# Reading side-chain swaps in a minibinder against FabZ

The target was FabZ (3-hydroxyacyl-[acyl-carrier-protein] dehydratase) from Idiomarina loihiensis: MKITESGFDIQGVLDLLPHRYPFLLIDRVIETNSKDSLHAIKNVTFNEPMFNGHFPAKPIFPGVLLLEAIAQACGLLGFKITESKKNANDLYLFAGIDNARFKRQVIPGDTVDFFVTFEKERRGIWKFTGRAEVDGDVACTAEIICARREV

The starting binder had 84 residues: SDDDEIVIRADLKKREVEVKRVFGDKKVLVALESVIDKLMEGYSKEEVERDVEILKRMIKEAYGETKVKIEQDGNIVTITFSKN

A model of the two together, with the target as the first chain:
Amino acid sequence: MKITESGFDIQGVLDLLPHRYPFLLIDRVIETNSKDSLHAIKNVTFNEPMFNGHFPAKPIFPGVLLLEAIAQACGLLGFKITESKKNANDLYLFAGIDNARFKRQVIPGDTVDFFVTFEKERRGIWKFTGRAEVDGDVACTAEIICARREV
Amino acid sequence: SDDDEIVIRADLKKREVEVKRVFGDKKVLVALESVIDKLMEGYSKEEVERDVEILKRMIKEAYGETKVKIEQDGNIVTITFSKN
């Protein structure tokens, strides 16, 4: 998936998120309106460390890591919404999930599309909805709760 | 209250799993993954009991004591962690 004018590559992701190998799960941001929506991707490859143990006979990208990836995409959107603010060093920490659904497994060779939407914010608690798709099929949906913390 | 419950509901025929309320504790998330993975593979209530017990222990360590209920009605498995 090509990066659009509003998107950015891995270096742009590294500039916004503190996560690093092997915990950073977002490869590119394709587009964002910097207001309430963001589209990101991850390419899932067999070389990833979780496939050493998950599972040797049948490599499956862990469902909980889909949730983490959705949360990281939400964090990127949060940063884009607030990027002109004084609190440039604040972090969006994954605090919880509501109503997660897993509808298909993700495997090596898949490109996962993450679509996240900002819903509301109150007193540093940010709520998003997100979904992960593979080849246009929904793999996972969730409501994501992030806490914005000053660093 | 019901808003503080963790509920895992699986349709073993469709291979779909829903999870209500998941907190960010890493040990809880790891234990939860094992339960989700097996349910997505169509494992029955009996086949996930060990994983659920581990998840209960991780929830206890991170968030406090809960009681757990595992129910299966045909292809539907429901696992509920609730406070007393």
């Amino acid at each position: 998936m090509k990066i659009t004018e509003s998107g950015f590559d891995i270096q742009g992701v590294l500039d916004l998120l503190p996560h690093r190998y092997p915990f950073l799960l977002i490869d590119r941001v394709i587009e964002t309106n910097s207001k309430d929506s963001l589209h990101a991707i991850k390419n899932v490859t067999f070389n990833e460390p979780m496939f050493n143990g998950h599972f040797p006979a049948k490599p499956i990208f862990p469902g909980v890591l889909l949730l983490e990836a959705i949360a990281q995409a939400c964090g990127l959107l949060g940063f884009k919404i607030t990027e002109s603010k004084k609190n440039a060093n604040d972090l969006y920490l994954f605090a919880g999930i509501d109503n997660a659904r897993f509808k298909r497994q993700v495997i090596p060779g898949d490109t996962v599309d993450f679509f996240v939407t900002f819903e509301k914010e109150r007193r540093g608690i940010w709520k998003f909805t997100g979904r992960a798709e593979v080849d246009g099929d929904v793999a996972c949906t969730a409501e994501i709760i992030c806490a914005r913390r000053e660093v | 209250s019901d808003d503080d419950e963790i509920v895992i509901r699986a349709d073993l025929k469709k291979r779909e799993v829903e999870v209500k309320r998941v907190f960010g504790d890493k040990k809880v998330l790891v234990a939860l993954e094992s339960v989700i993975d097996k349910l997505m593979e169509g494992y029955s209530k009996e086949e996930v009991e060990r994983d659920v017990e581990i998840l209960k222990r991780m929830i206890k360590e991170a968030y406090g004591e809960t009681k757990v209920k595992i129910e299966q009605d045909g292809n539907i498995v429901t696992i509920t962690f609730s406070k007393n």

The site included the target's Phe94–Gln105 stretch and a patch around His54, Phe55, Lys58 and Pro62–Val64. The binder's second strand paired with that stretch, while its first helix reached the patch. All structures and changes in binding here were computed, and none was checked by measurement.

Swaps are in the binder, and their contact partners are target residues.

## 1. p.Val22Ile

Val22, in a binder loop, packed against the target's Ile97 and shared a backbone hydrogen bond with it. Computed against the starting design, p.Val22Ile was positive for binding and became the current lead.

Ile22 kept both contacts, and binder Lys20 gained a backbone bond to Asn99. The extra carbon may have seated the loop better against the target's strand.

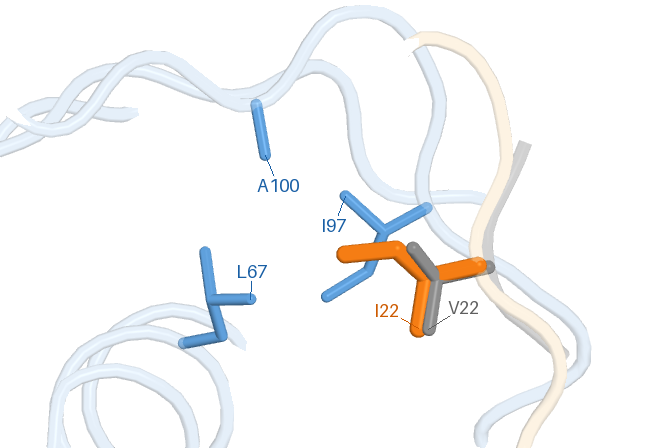
Here p.Val22Ile is shown near Leu67, Ile97 and Ala100, with the old side chain gray, the new one orange and target residues blue. Each close-up shows one of several predicted models, with close polar atoms joined by dashes; the text goes by what most predictions agree on, which may be fewer bonds.

## 2. p.Glu16Tyr and p.Arg21Glu

Glu16, on the pairing strand, rested against Lys103, and loop residue Arg21 formed a salt bridge with Asp98. With both swaps included, the binder was predicted to fall far short of the current lead.

Tyr16 added contacts with Arg101, but Glu21 managed only a backbone bond to Asp98, and binder residues 19 and 20 lost their backbone bonds to Asn99. Placing an acid beside Asp98 plausibly hurt, though neither swap was tested alone.

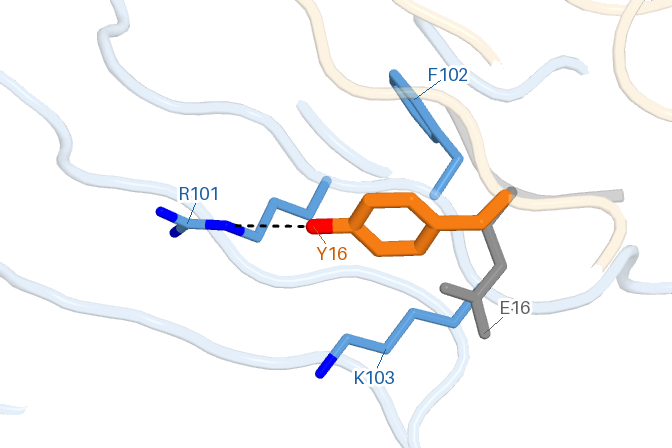
The p.Glu16Tyr swap is shown with Arg101, Phe102 and Lys103.

## 3. p.Val17Asn

Val17, on the same strand, bonded backbone to backbone with Phe102. By the prediction, the p.Val17Asn variant probably bound much less strongly than the current lead.

Asn17 kept that bond and even packed on Phe102, so the contacts did not explain the drop. Asparagine is polar and a poorer strand former than valine, which may have mattered.

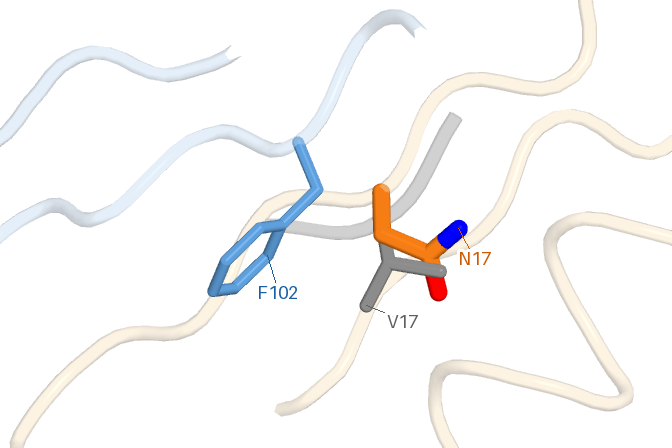
The p.Val17Asn swap is shown beside Phe102.

## 4. p.Glu16Gln and p.Glu33Asp

Glu16 touched Lys103, while Glu33, in the first helix, packed on Pro62 and hydrogen-bonded to the backbone of Gly63 and Val64. Modelled against the current lead, this pair was negative for binding.

Gln16 and Asp33 preserved those contacts, and Asp33 also engaged His54 and packed on Val64. No lost contact accounted for the result; either the shorter acid or the missing charge near Lys103 could have contributed.

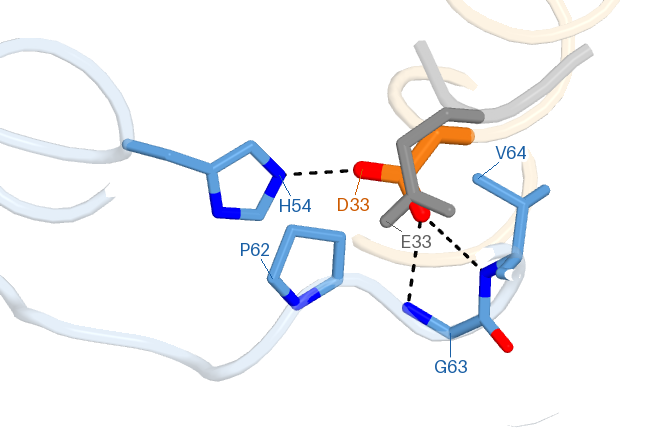
The p.Glu33Asp swap is shown with His54, Pro62, Gly63 and Val64.

## 5. p.Gly24Pro and p.Asp37Ser

Loop residue Gly24 only grazed Phe94, and helix residue Asp37 hydrogen-bonded to His54 and packed on Phe55. With these swaps, the binder was expected to outbind the current lead, and both were carried forward.

Pro24 packed on Phe94 and Ala95, while Ser37 kept Phe55 but let go of His54. Proline may have stiffened the loop and added nonpolar contact, or serine may have relieved charge crowding near binder Glu33. Their effects could not be separated.

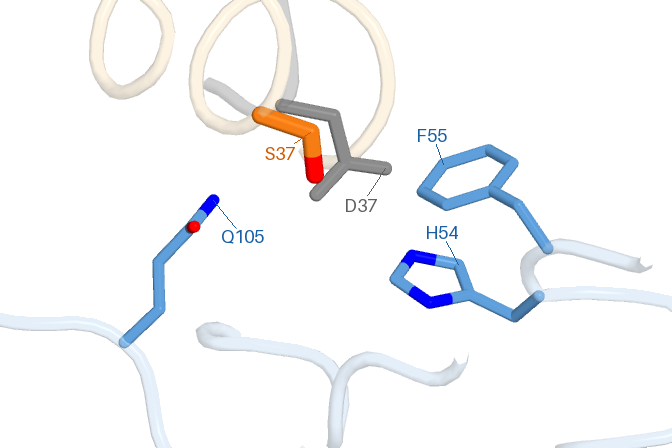
The p.Asp37Ser swap is shown with His54, Phe55 and Gln105.

## 6. p.Thr78Ile

Thr78, on the fourth strand, had no lasting target contact. The p.Thr78Ile variant was predicted to bind about as strongly as the current lead, and was not kept.

Ile78 also stayed clear of the target, presumably leaving its greasier side chain nothing to add.

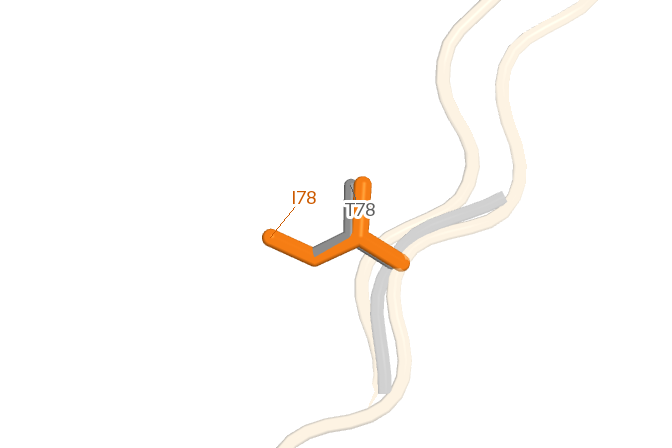
The p.Thr78Ile swap is shown, with no target residue near enough to draw.

## 7. p.Phe23Pro and p.Glu41Asn

Loop residue Phe23 made no consistent target contact, whereas helix residue Glu41 formed a salt bridge with Lys58 and a hydrogen bond with Gln105. The computed effect was flat for binding, so the current lead stood.

Pro23 remained uninvolved, and Asn41 held only a hydrogen bond to Lys58. The salt bridge was apparently worth little, as is common when water competes for the charges.

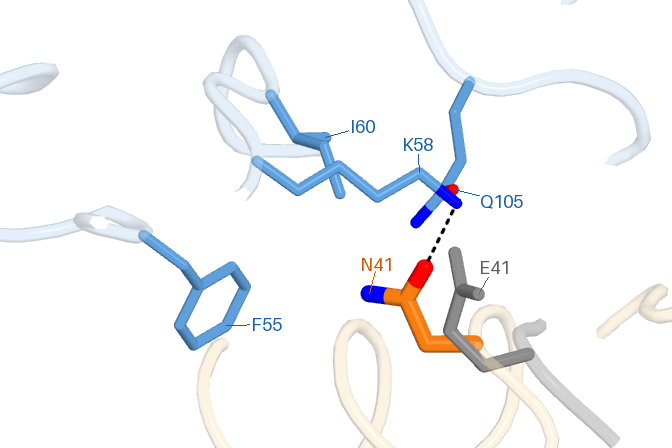
The p.Glu41Asn swap is shown with Phe55, Lys58, Ile60 and Gln105.

## 8. p.Val17Ile and p.Met40Val

Val17 paired with Phe102, and helix residue Met40 lay across Phe102 through Gln105. Carrying both swaps, the binder was predicted to underperform the current lead.

Ile17 kept its bond and added packing on Phe102, but Val40 reached only Gln105. Binder Ser37 gained a bond to His54, while binder Arg15 came near the like-charged Lys58. Losing methionine's reach was a plausible cost, though Ile17 may have shared the blame.

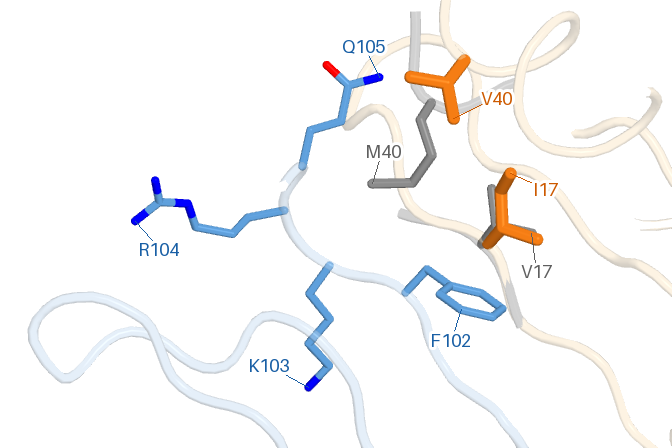
The p.Met40Val and p.Val17Ile swaps are shown with Phe102, Lys103, Arg104 and Gln105.

## 9. p.Glu16Trp and p.Val17Tyr

These strand neighbours contacted Lys103 and Phe102, respectively. The doubly aromatic variant probably bound far less strongly than the current lead, according to the calculation.

Both contacts survived and Tyr17 packed on Phe102, but binder Ile36 and Met40 lost that ring, and Lys20 lost its bond to Asn99. New packing on Gly96 and Val64 did not compensate, and binder Arg15 again approached Lys58. The added bulk may have pushed the helix off Phe102.

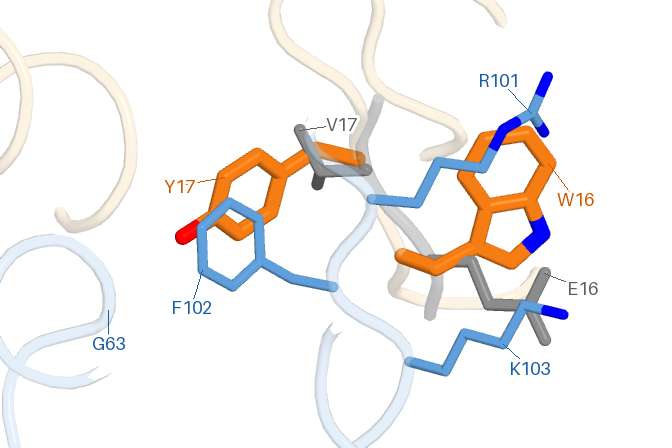
The p.Val17Tyr and p.Glu16Trp swaps are shown with Gly63, Arg101, Phe102 and Lys103.

## 10. p.Glu41Asn and p.Met58Ala

Glu41 engaged the target's Lys58 and Gln105, while the binder's own Met58, in its second helix, had no stable target contact. Computed against the current lead, the pair was neutral for binding and was set aside.

Asn41 again hydrogen-bonded to Lys58, and Ala58 stayed off the interface, suggesting that neither original side chain was essential.

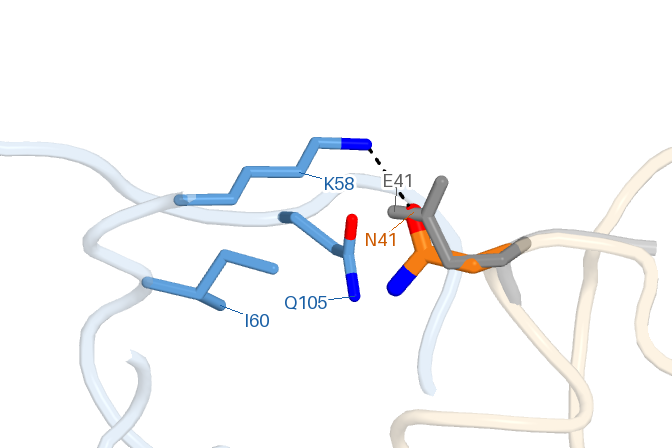
The p.Glu41Asn swap is shown with Lys58, Ile60 and Gln105.

## 11. p.Glu33Val

In the current lead, Glu33 hydrogen-bonded to His54 and the Gly63–Val64 backbone, and packed on His54, Pro62 and Val64. With p.Glu33Val included, the binder was expected to trail that lead by a wide margin.

Val33 kept the packing, and binder Leu29 picked up Val64, but the position's hydrogen bonds all vanished. Backbone amides at the start of a helix often welcome a carboxylate, and valine probably covered them without offering a partner.

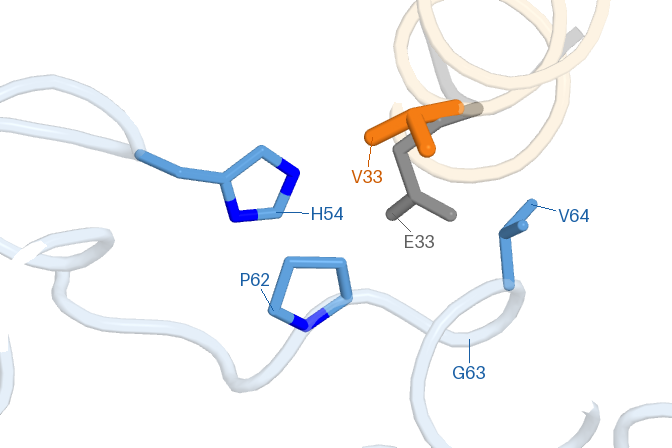
The p.Glu33Val swap is shown with His54, Pro62, Gly63 and Val64.

## 12. p.Lys20Gln and p.Ile36Ser

Loop residue Lys20 made a backbone bond with Asn99, and helix residue Ile36 packed on Phe102. This variant was predicted to bind much more weakly than the current lead.

Gln20 merely brushed Asn99 and Ser36 had no regular partner, although binder Leu29 gained Val64. Weaker strand pairing and less nonpolar cover for Phe102 were both credible causes.

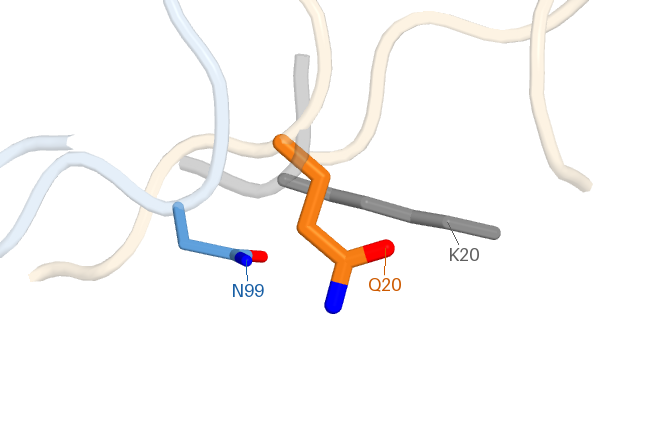
The p.Lys20Gln swap is shown beside Asn99.

## 13. p.Glu41Asn

This candidate changed only Glu41, the partner of Lys58 and Gln105. The modelled outcome was flat for binding, leaving the current lead in place.

Asn41 made just glancing contact with Lys58, Ile60 and Gln105. Tested alone, the swap strengthened the inference that Glu41's polar contacts were dispensable.

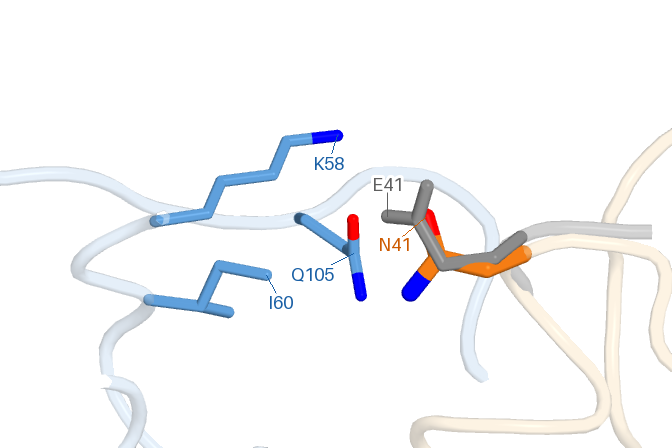
The p.Glu41Asn swap is shown near Lys58, Ile60 and Gln105.

## 14. p.Val17Trp and p.Glu33Trp

Val17 paired with Phe102, and Glu33 bonded to His54 and the Gly63–Val64 backbone. With tryptophan at both positions, the binder was predicted to lag far behind the current lead.

No reliable bound arrangement emerged, so new contacts could not be assigned. The large rings may simply not have fitted.

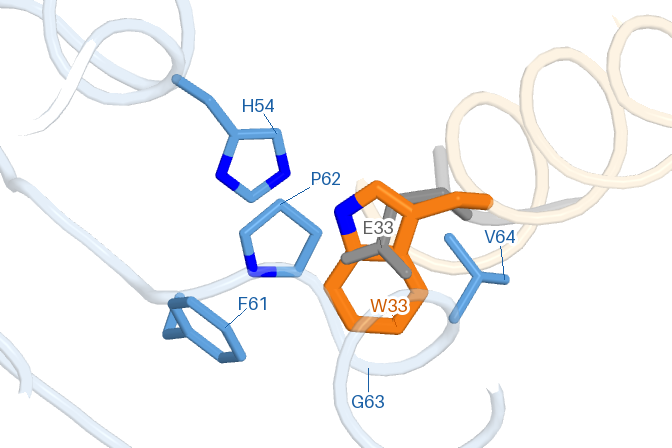
The p.Glu33Trp swap is shown with His54, Phe61, Pro62, Gly63 and Val64.

## 15. p.Phe23Pro

Phe23 sat between two contacting loop residues without engaging the target itself. The p.Phe23Pro variant probably matched the current lead in predicted binding, and was not adopted.

Pro23 likewise found no steady partner, which may explain the tolerance.

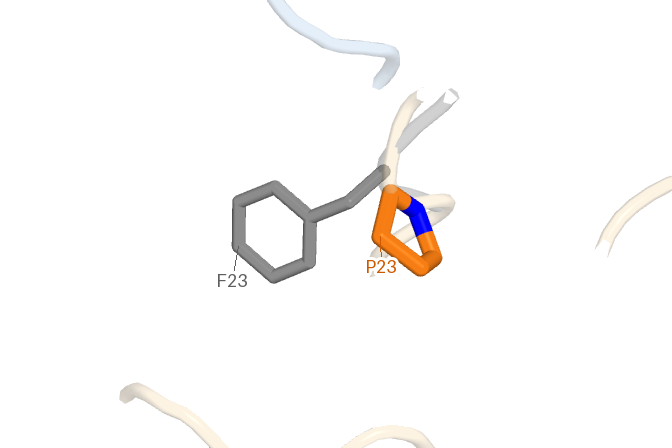
The p.Phe23Pro swap is shown, with no target residue close enough to appear.

## 16. p.Lys20Glu and p.Glu33Tyr

Lys20 bonded to Asn99's backbone, and Glu33 to His54, Gly63 and Val64. Computed against the current lead, the pair was strongly negative for binding.

Glu20 scarcely reached Asn99. Tyr33 packed on His54, Pro62 and Gly63 but hydrogen-bonded only to Gly63. Binder Arg21 lost its Asp98 salt bridge and Ser37 lost Phe55, while Leu29 gained Val64. Both strand pairing and helix contacts seemed disturbed, so neither swap could be singled out.

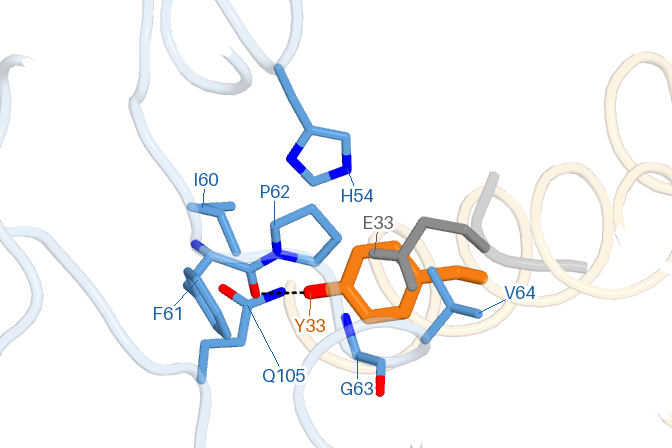
The p.Glu33Tyr swap is shown with nearby residues including His54, Pro62, Gly63 and Val64.

## The final design and what FabZ wants

The best design was candidate 5, carrying p.Val22Ile, p.Gly24Pro and p.Asp37Ser: SDDDEIVIRADLKKREVEVKRIFPDKKVLVALESVISKLMEGYSKEEVERDVEILKRMIKEAYGETKVKIEQDGNIVTITFSKN

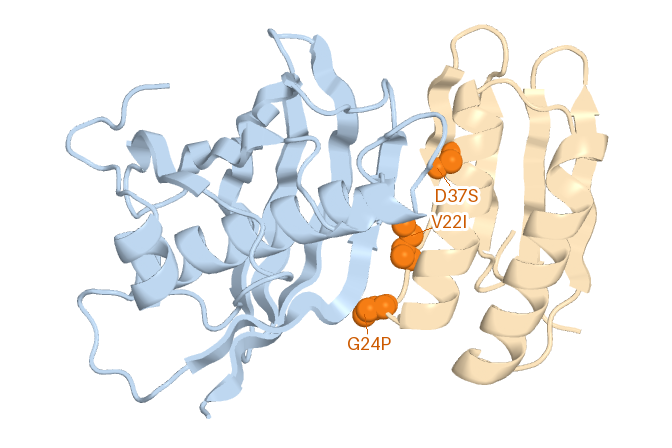
The final complex is shown with the target pale blue, the binder pale orange and the changed side chains as orange spheres.

Its predicted binding was far better than the starting design's, and its interface was modelled with confidence.

The predictions favored continuous backbone pairing with the target from Ile97 to Phe102, with a compact valine at binder position 17 and isoleucine at 22. On the helix, they favored glutamate at 33, facing His54 and the Gly63–Val64 backbone. Single swaps supported these three choices.

Paired swaps gave weaker support for Pro24 together with Ser37, for nonpolar Ile36 and Met40 over Phe102, and for retaining Glu16, Lys20 and Arg21, the last opposite Asp98. Binder positions 23, 41, 58 and 78 tolerated the changes tried.

The predictions argued against polar or bulky residues at 17, removing the carboxylate at 33, shrinking the side chains over Phe102, and loosening the backbone pairing at Asn99.